The target is 30S ribosomal protein S8p from Candidatus Micrarchaeota.

Target sequence: MVDKVADAINTIKTNERIGRVECDVPSNKLIKSILEILKSNNYIEGFEEFSVRYKKFLKIKLSNKINGIGVIKPRFTVSKSNMTKYEEMYIPSKDFGMLVISTTEGLLTNKEARAKNIGGSLIMYIY

Starting minibinder sequence: SDAERRRRAERILAIIRPYAARYANDPDPQRRRDAQQILEFAERALPTAAYGVFEFLLDLVEEDLQ

Predicted structure:
């Protein structure tokens, strides 16, 4: 079984690298939440959900703003006390790029998780 | 790998094309529109889409062909 998050993130990565302006992925709740964060942080132009019969898809509008993107496996547990370790491992600095973390309050960036002093499970990086 | 994903997607598209041809003249106009939409999306999506798109489309096709 293909990891749907990894499939979507790899699709974004490949199409951004070759300069495509859009790509399509299957819709799911976690992928939509990730795309909202990417849009809010200006890594993508946006996305739209559409249906073919009962199956739902996402059209992602790319903006050539991504220098690197990937899923993180395993989903390491992170907190304020060890966040810096993962920032140094996956992004150029804590202020250039971001980590996406699954928390009890939903998906948060490393900056948001620090500000709220909550931890969670590490999902992906982007810069 | 990207090559393996592309090859699998192309195999699914090879199933979708005869399906669309079979339903192109179906007496139910909704069936005709659905089959056309599935083929058009699959062909447009092949160069850019996640492999999971083709799995979703194949599910629809297999329901109709059963």
């Amino acid at each position: 079984m293909v990891d749907k998050v990894a499939d979507a993130i790899n699709t974004i990565k490949t199409n951004e690298r070759i300069g495509r302006v859009e790509c399509d992925v299957p819709s799911n709740k976690l992928i939509k939440s990730i795309l909202e964060i990417l849009k809010s942080n200006n890594y993508i132009e946006g996305f739209e959900e559409f249906s073919v019969r009962y199956k739902k898809f996402l059209k992602i509008k790319l903006s050539n703003k991504i220098n690197g993107i990937g899923v993180i496996k395993p989903r390491f547990t992170v907190s304020k006390s060890n966040m810096t370790k993962y920032e140094e491992m996956y992004i150029p600095s804590k202020d250039f790029g971001m980590l996406v973390i699954s928390t009890t309050e939903g998906l948060l960036t490393n900056k948001e998780a620090r500000a709220k002093n909550i931890g969670g499970s590490l999902i992906m990086y982007i810069y | 790998s990207d090559a393996e994903r592309r090859r699998r997607a192309e195999r699914i598209l090879a199933i979708i094309r005869p399906y669309a041809a079979r339903y192109a003249n179906d007496p139910d106009p909704q069936r005709r529109r659905d089959a056309q939409q599935i083929l058009e999306f699959a062909e447009r999506a092949l160069p850019t889409a996640a492999y999971g798109v083709f799995e979703f489309l194949l599910d629809l096709v297999e329901e109709d062909l059963q």

All structures and effects described here come from a structure prediction model, and real binding may differ.

The first step, Arg44→Tyr in the binder's second helix, was predicted to be harmful. Arginine had formed a salt bridge with target Asp24, although it lay near the like-charged Lys59. Tyrosine hydrogen-bonded to target Glu22 instead, while the binder's loop residues Ala49 and Ala50 lost their hold on Asp24. The starting design remained the baseline.

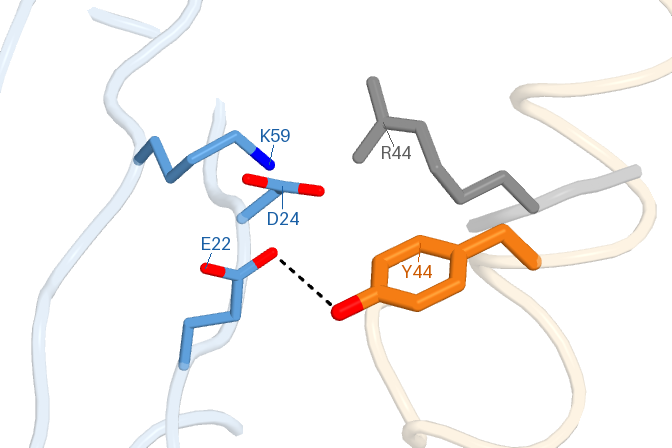
Arg44→Tyr beside target Glu22, Asp24 and Lys59, with the old side chain gray, the new one orange and target residues blue. Throughout, dashed lines are the polar contacts of just the one model drawn; a bond that most other predictions lack is treated as absent in the text.

With Pro47→Val, in the binder's loop, the modelled interface deteriorated. Proline had only grazed target Asn15 and Arg20. Valine made a backbone hydrogen bond to Arg20, but the same Ala49 and Ala50 contacts disappeared. Proline's ring restricts the backbone and may have helped shape the loop.

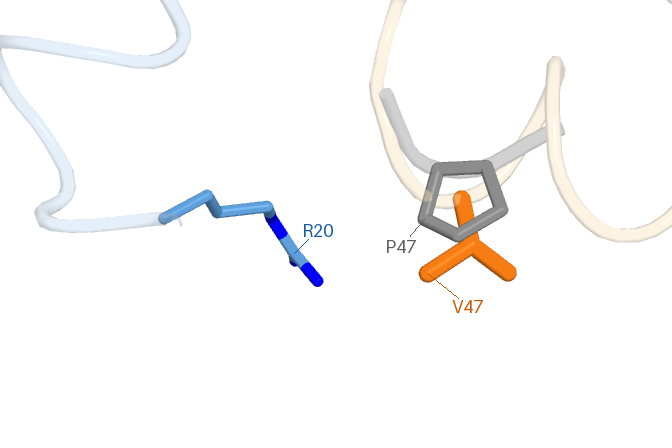
Pro47→Val beside target Arg20.

Leu60→Asp, in the third helix, was predicted to diminish binding sharply. Leucine had rested against target Val52, Arg53, Tyr54 and Lys55, and without it the binder could not be placed reliably. Despite the positive charges nearby, a short carboxylate was probably a poor substitute for nonpolar bulk.

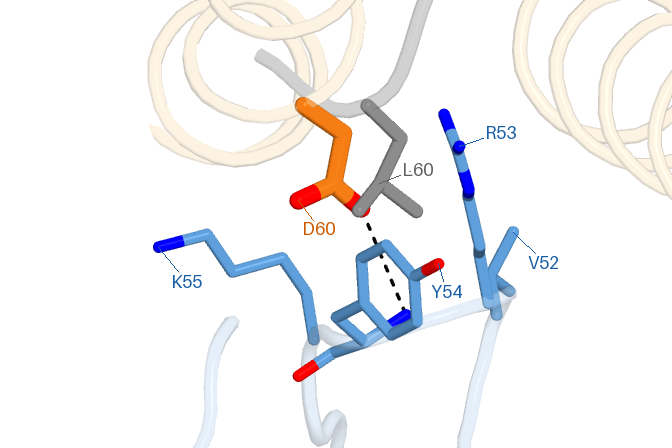
Leu60→Asp with target Val52, Arg53, Tyr54 and Lys55.

Glu63→Gly, further along that helix, was predicted to be harmless. Glutamate had lain against target Tyr54 and hydrogen-bonded to it, whereas glycine kept no steady contact. Those interactions appeared dispensable, but with nothing gained the baseline stayed as it was.

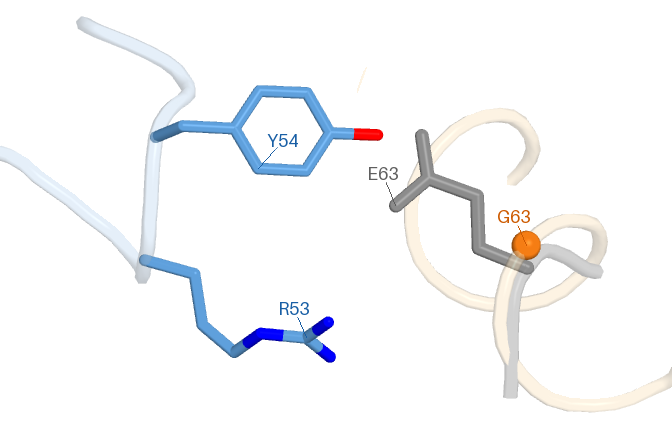
Glu63→Gly near target Arg53 and Tyr54.

The next mutation, Leu60→Arg, was predicted to be very harmful, and it left the binder's position uncertain. Both charges had now failed in place of leucine, suggesting that the target's Val52 and the hydrocarbon portions of Arg53, Tyr54 and Lys55 called for a nonpolar partner.

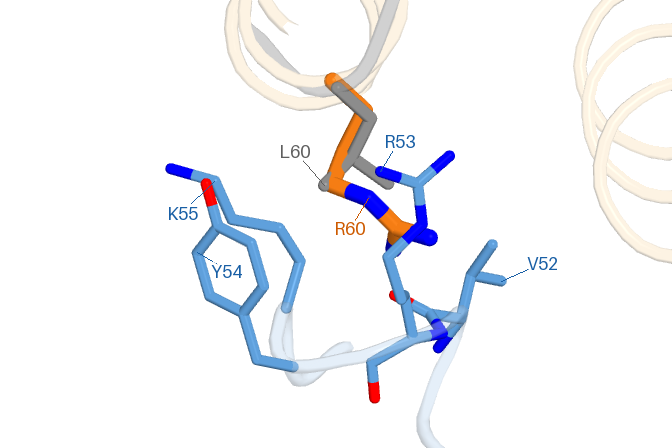
Leu60→Arg, laid onto the earlier design's pose, with target Val52, Arg53, Tyr54 and Lys55.

The modelled interface deteriorated with Glu63→Gln. The neutral amide only brushed target Arg53 and Tyr54 and lacked glutamate's hydrogen bond. Since glycine had given up that bond at no evident cost, its loss did not explain the result.

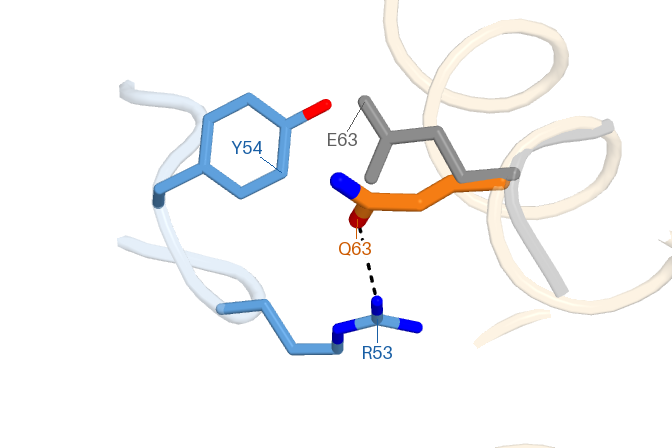
Glu63→Gln near target Arg53 and Tyr54.

Glu63→Ile was also predicted to diminish binding. Isoleucine still leaned on target Tyr54, without the hydrogen bond. An uncharged side chain might have suited the vicinity of target Arg53 less than an acid or no side chain at all, but the contacts left the cause open.

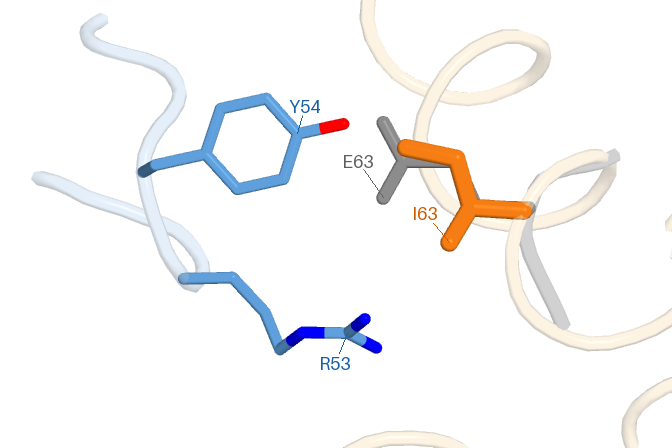
Glu63→Ile near target Arg53 and Tyr54.

Thr48→Gly, in the loop, was predicted to boost binding and became the new baseline. Threonine had touched target Arg20 and Cys23 and made a backbone hydrogen bond to Asn15. Glycine only skimmed Thr14, Asn15, Ile18 and Arg20, while binder Arg44 gained a backbone hydrogen bond to Arg20. A smaller, more flexible residue may have let the end of the second helix settle. The Ala49 and Ala50 contacts vanished here too, so their loss alone was unlikely to explain the earlier setbacks.

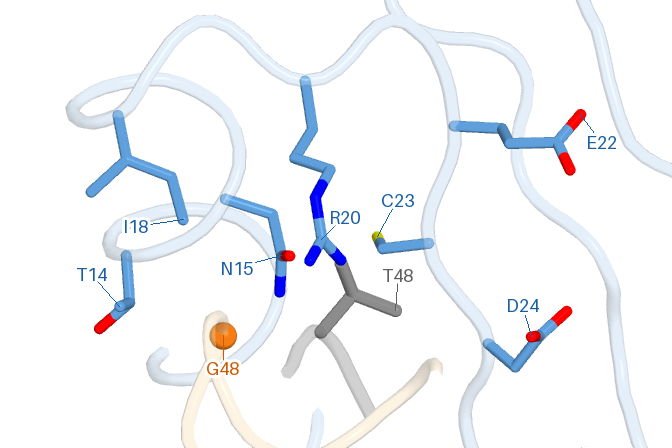
Thr48→Gly among target Thr14, Asn15, Ile18, Arg20, Glu22, Cys23 and Asp24.

Val53→Arg, early in the third helix, was predicted to weaken binding greatly. Valine had nestled against target Asp24, Val25 and Phe57, and the variant had no dependable bound arrangement. A long, charged side chain probably could not fit where a compact hydrophobic one had sat.

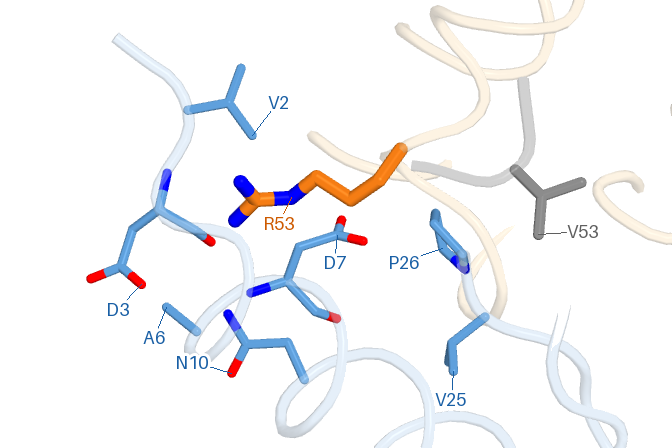
Val53→Arg, laid onto the earlier design's pose, near target Val2, Asp3, Asp7, Val25 and Pro26.

A large deterioration of the modelled interface followed Ile38→Trp in the second helix. Isoleucine had made only glancing contact with target Val52 and Arg53, yet with tryptophan the binder's placement became unreliable. The indole may have crowded the target or the binder's own helices; light contact need not mean spare room.

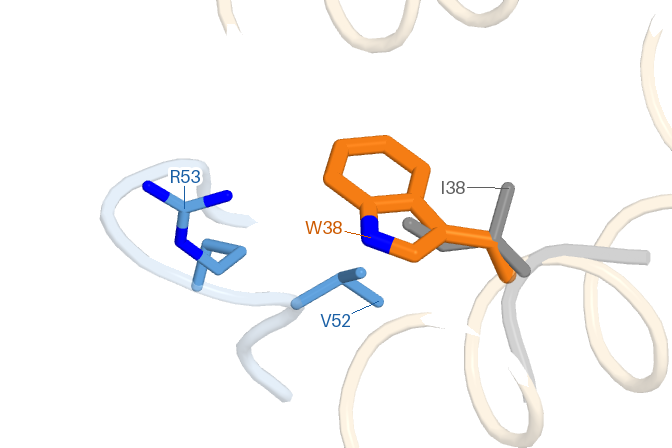
Ile38→Trp beside target Val52 and Arg53.

Phe41→Leu, a turn along the same helix, was predicted to be helpful and was carried forward. Phenylalanine had spanned target Asp24, Phe50, Val52 and Phe57, of which leucine retained Asp24 and Phe50. Meanwhile, binder Gln37 and Ile38 came against Val52, and binder Leu57 against Phe57. The smaller hydrophobic side chain apparently let its neighbours approach the target's strands.

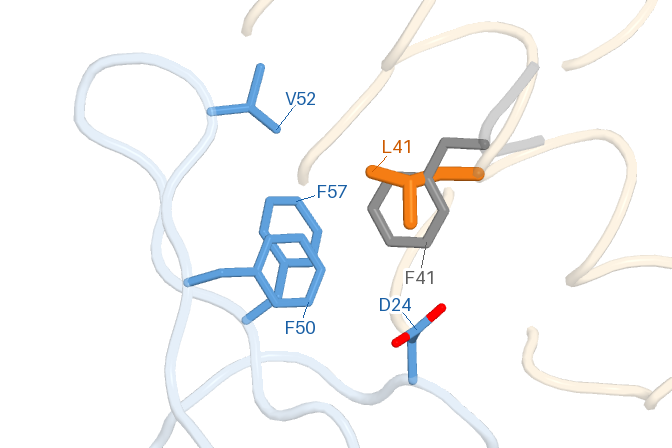
Phe41→Leu with target Asp24, Phe50, Val52 and Phe57.

Leu57→Ser, in the third helix, was predicted to be harmful. Serine scarcely reached target Phe57, which leucine had covered, and binder Val53 lost contact with Val25 and Phe57. Binder Leu41 now touched the ring, but that evidently did not make up for the missing hydrophobic side chain.

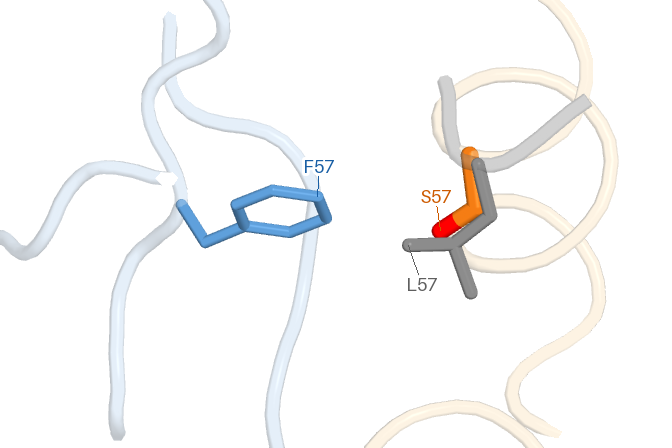
Leu57→Ser beside target Phe57.

With Pro47→Arg, the modelled interface deteriorated. Proline had lightly touched target Ile18 and Arg20. Arginine made a backbone hydrogen bond to Arg20 but brought a like charge close to it, and binder Arg44 lost its own bond there. Repulsion may have contributed, although the setback with neutral valine pointed to a shared cause, the loss of proline's rigidity.

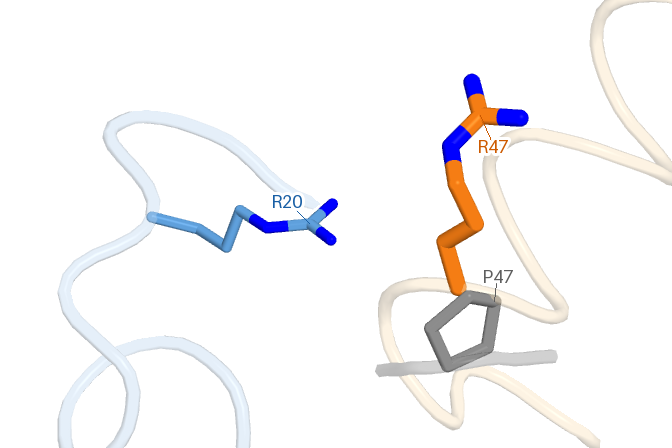
Pro47→Arg beside target Arg20.

Leu57→Pro was predicted to be severely harmful, and no trustworthy complex emerged. Beyond removing the leucine that met target Phe57, it placed a residue unable to donate a backbone hydrogen bond inside a helix. The likely distortion would explain why it fared worse than serine.

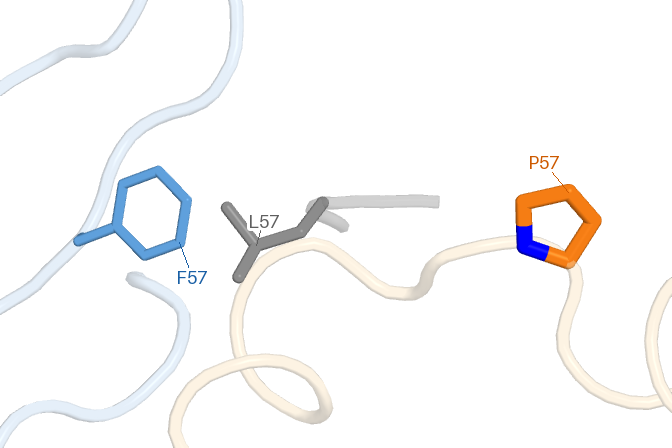
Leu57→Pro, laid onto the earlier design's pose, beside target Phe57.

Phe56→Gln, also in the third helix, left predicted binding about the same and was not kept. Like phenylalanine, glutamine lay against target Pro26, Lys55 and Phe57, and it added a hydrogen bond to Lys55. An aromatic ring seemed unnecessary here.

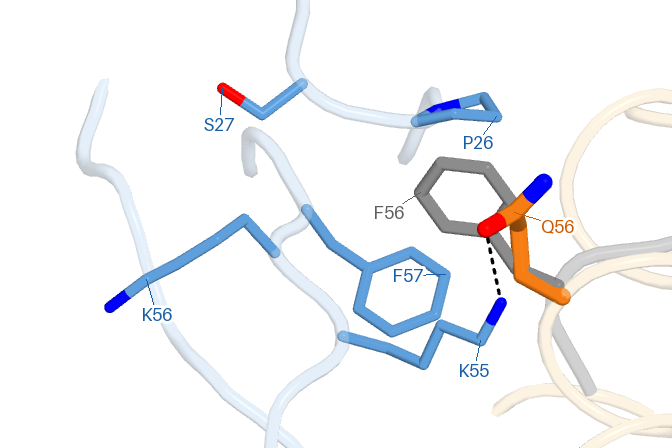
Phe56→Gln with target Pro26, Lys55 and Phe57.

Asp64→Tyr, near the binder's C-terminus, was predicted to be harmless but brought no gain, so the baseline stood. The salt bridge to target Arg53 gave way to contact with the tyrosine side chain. Binder Asp34 likewise traded its salt bridge to Arg53 for simple contact, and Arg44 lost its bridge to Asp24. These ion pairs appeared to be replaceable.

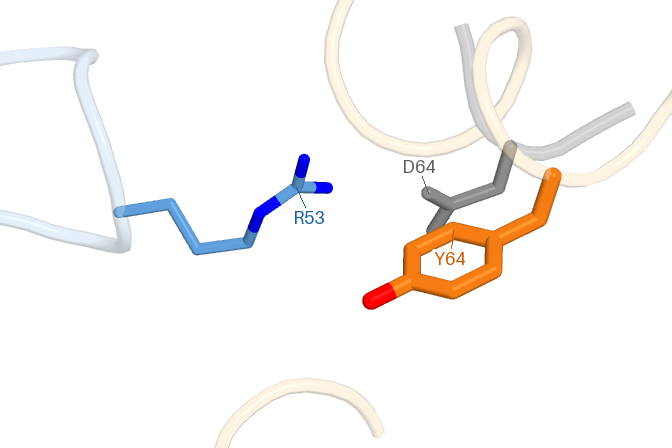
Asp64→Tyr beside target Arg53.

Arg44→Tyr was then made on the baseline carrying Gly48 and Leu41, where it was predicted to boost binding and was adopted. Tyrosine gave up the salt bridge to target Asp24 and removed the like charge near Lys59. It kept the backbone hydrogen bond to Arg20, lay against Arg20 and Glu22, and hydrogen-bonded to the backbone of Glu22. The mutation that had been unfavourable in the first step probably now met a better-placed helix, though the separate roles of Gly48 and Leu41 in this reversal were not tested.

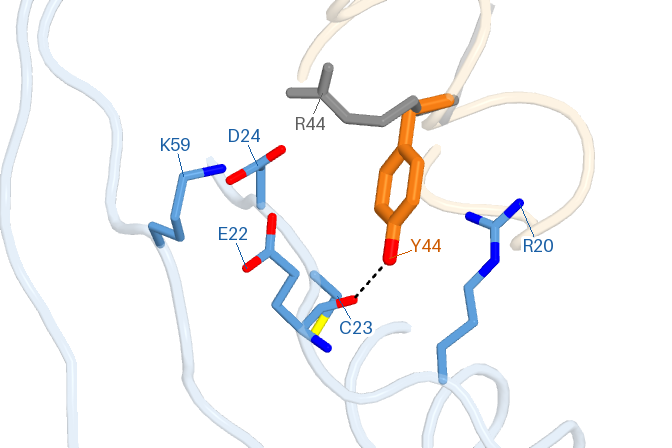
Arg44→Tyr with target Arg20, Glu22, Asp24 and Lys59.

Ile38→Val made little difference to the modelled interface and was not retained. The shorter side chain only just reached target Val52, and binder Glu63 lost its contacts with Tyr54. This position seemed to tolerate slight trimming far better than the bulk of tryptophan.

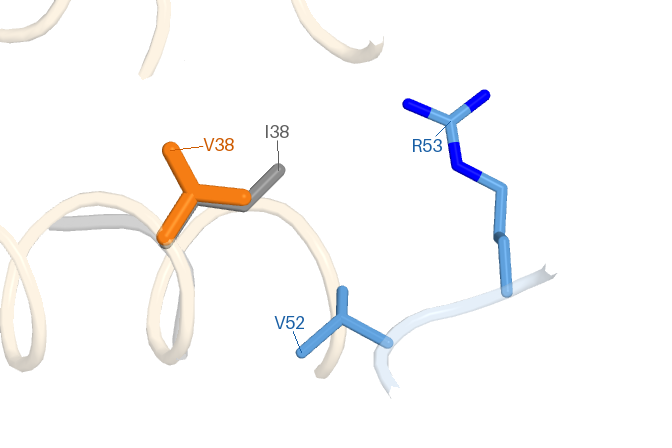
Ile38→Val beside target Val52 and Arg53.

Phe56→Asp was predicted to be neutral, leaving the baseline unchanged. Aspartate lost touch with target Pro26 but stayed against Lys55 and Phe57, forming a salt bridge with the lysine. As with glutamine, a polar interaction may have offset the loss of the ring.

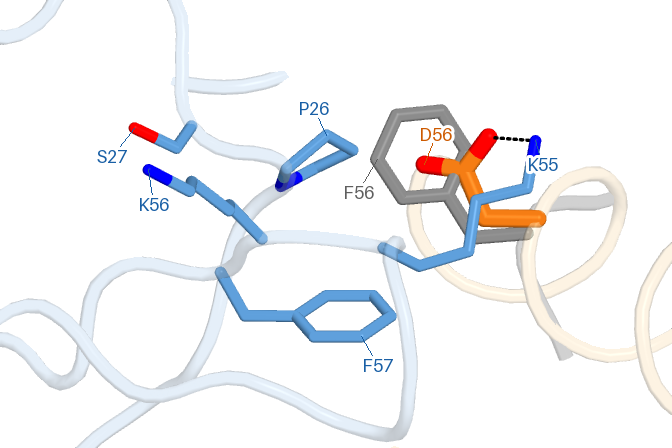
Phe56→Asp with target Pro26, Lys55 and Phe57.

The best design combined Thr48→Gly, Phe41→Leu and Arg44→Tyr, and its confidently modelled interface was a large improvement on the starting one.

Final sequence: SDAERRRRAERILAIIRPYAARYANDPDPQRRRDAQQILELAEYALPGAAYGVFEFLLDLVEEDLQ

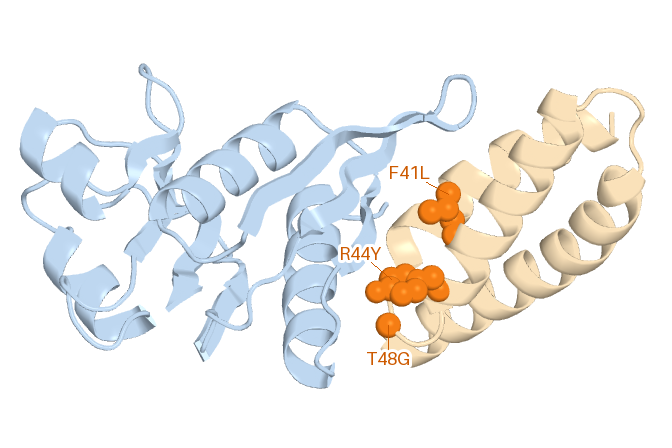
The final complex, with the target pale blue, the binder pale orange and the side chains that differ from the start as orange spheres.

Against this target, the predictions favoured moderately sized hydrophobic side chains facing the strands and their connecting loop. In the binder's third helix, these were Val53 against target Asp24, Val25 and Phe57, Leu57 against Phe57, and Leu60 against the stretch from Val52 to Lys55. In the second helix, leucine was preferred to phenylalanine at position 41, facing target Phe50, and isoleucine or valine suited position 38, beside Val52.

Around target Arg20, they favoured proline at binder position 47 and glycine at 48. With Gly48 and Leu41 in place, tyrosine at 44 was preferred, lying along Arg20 and Glu22. The binder's rim was more permissive: position 56 accepted polar partners for target Lys55, position 64 accepted aspartate or tyrosine beside Arg53, and position 63 accepted glutamate or glycine.

The changes to avoid, according to the predictions, were a charge at binder position 60, arginine at 53, tryptophan at 38, serine or proline at 57, valine or arginine at 47, and glutamine or isoleucine at 63. Overall, a close nonpolar fit appeared to matter more than additional hydrogen bonds or salt bridges.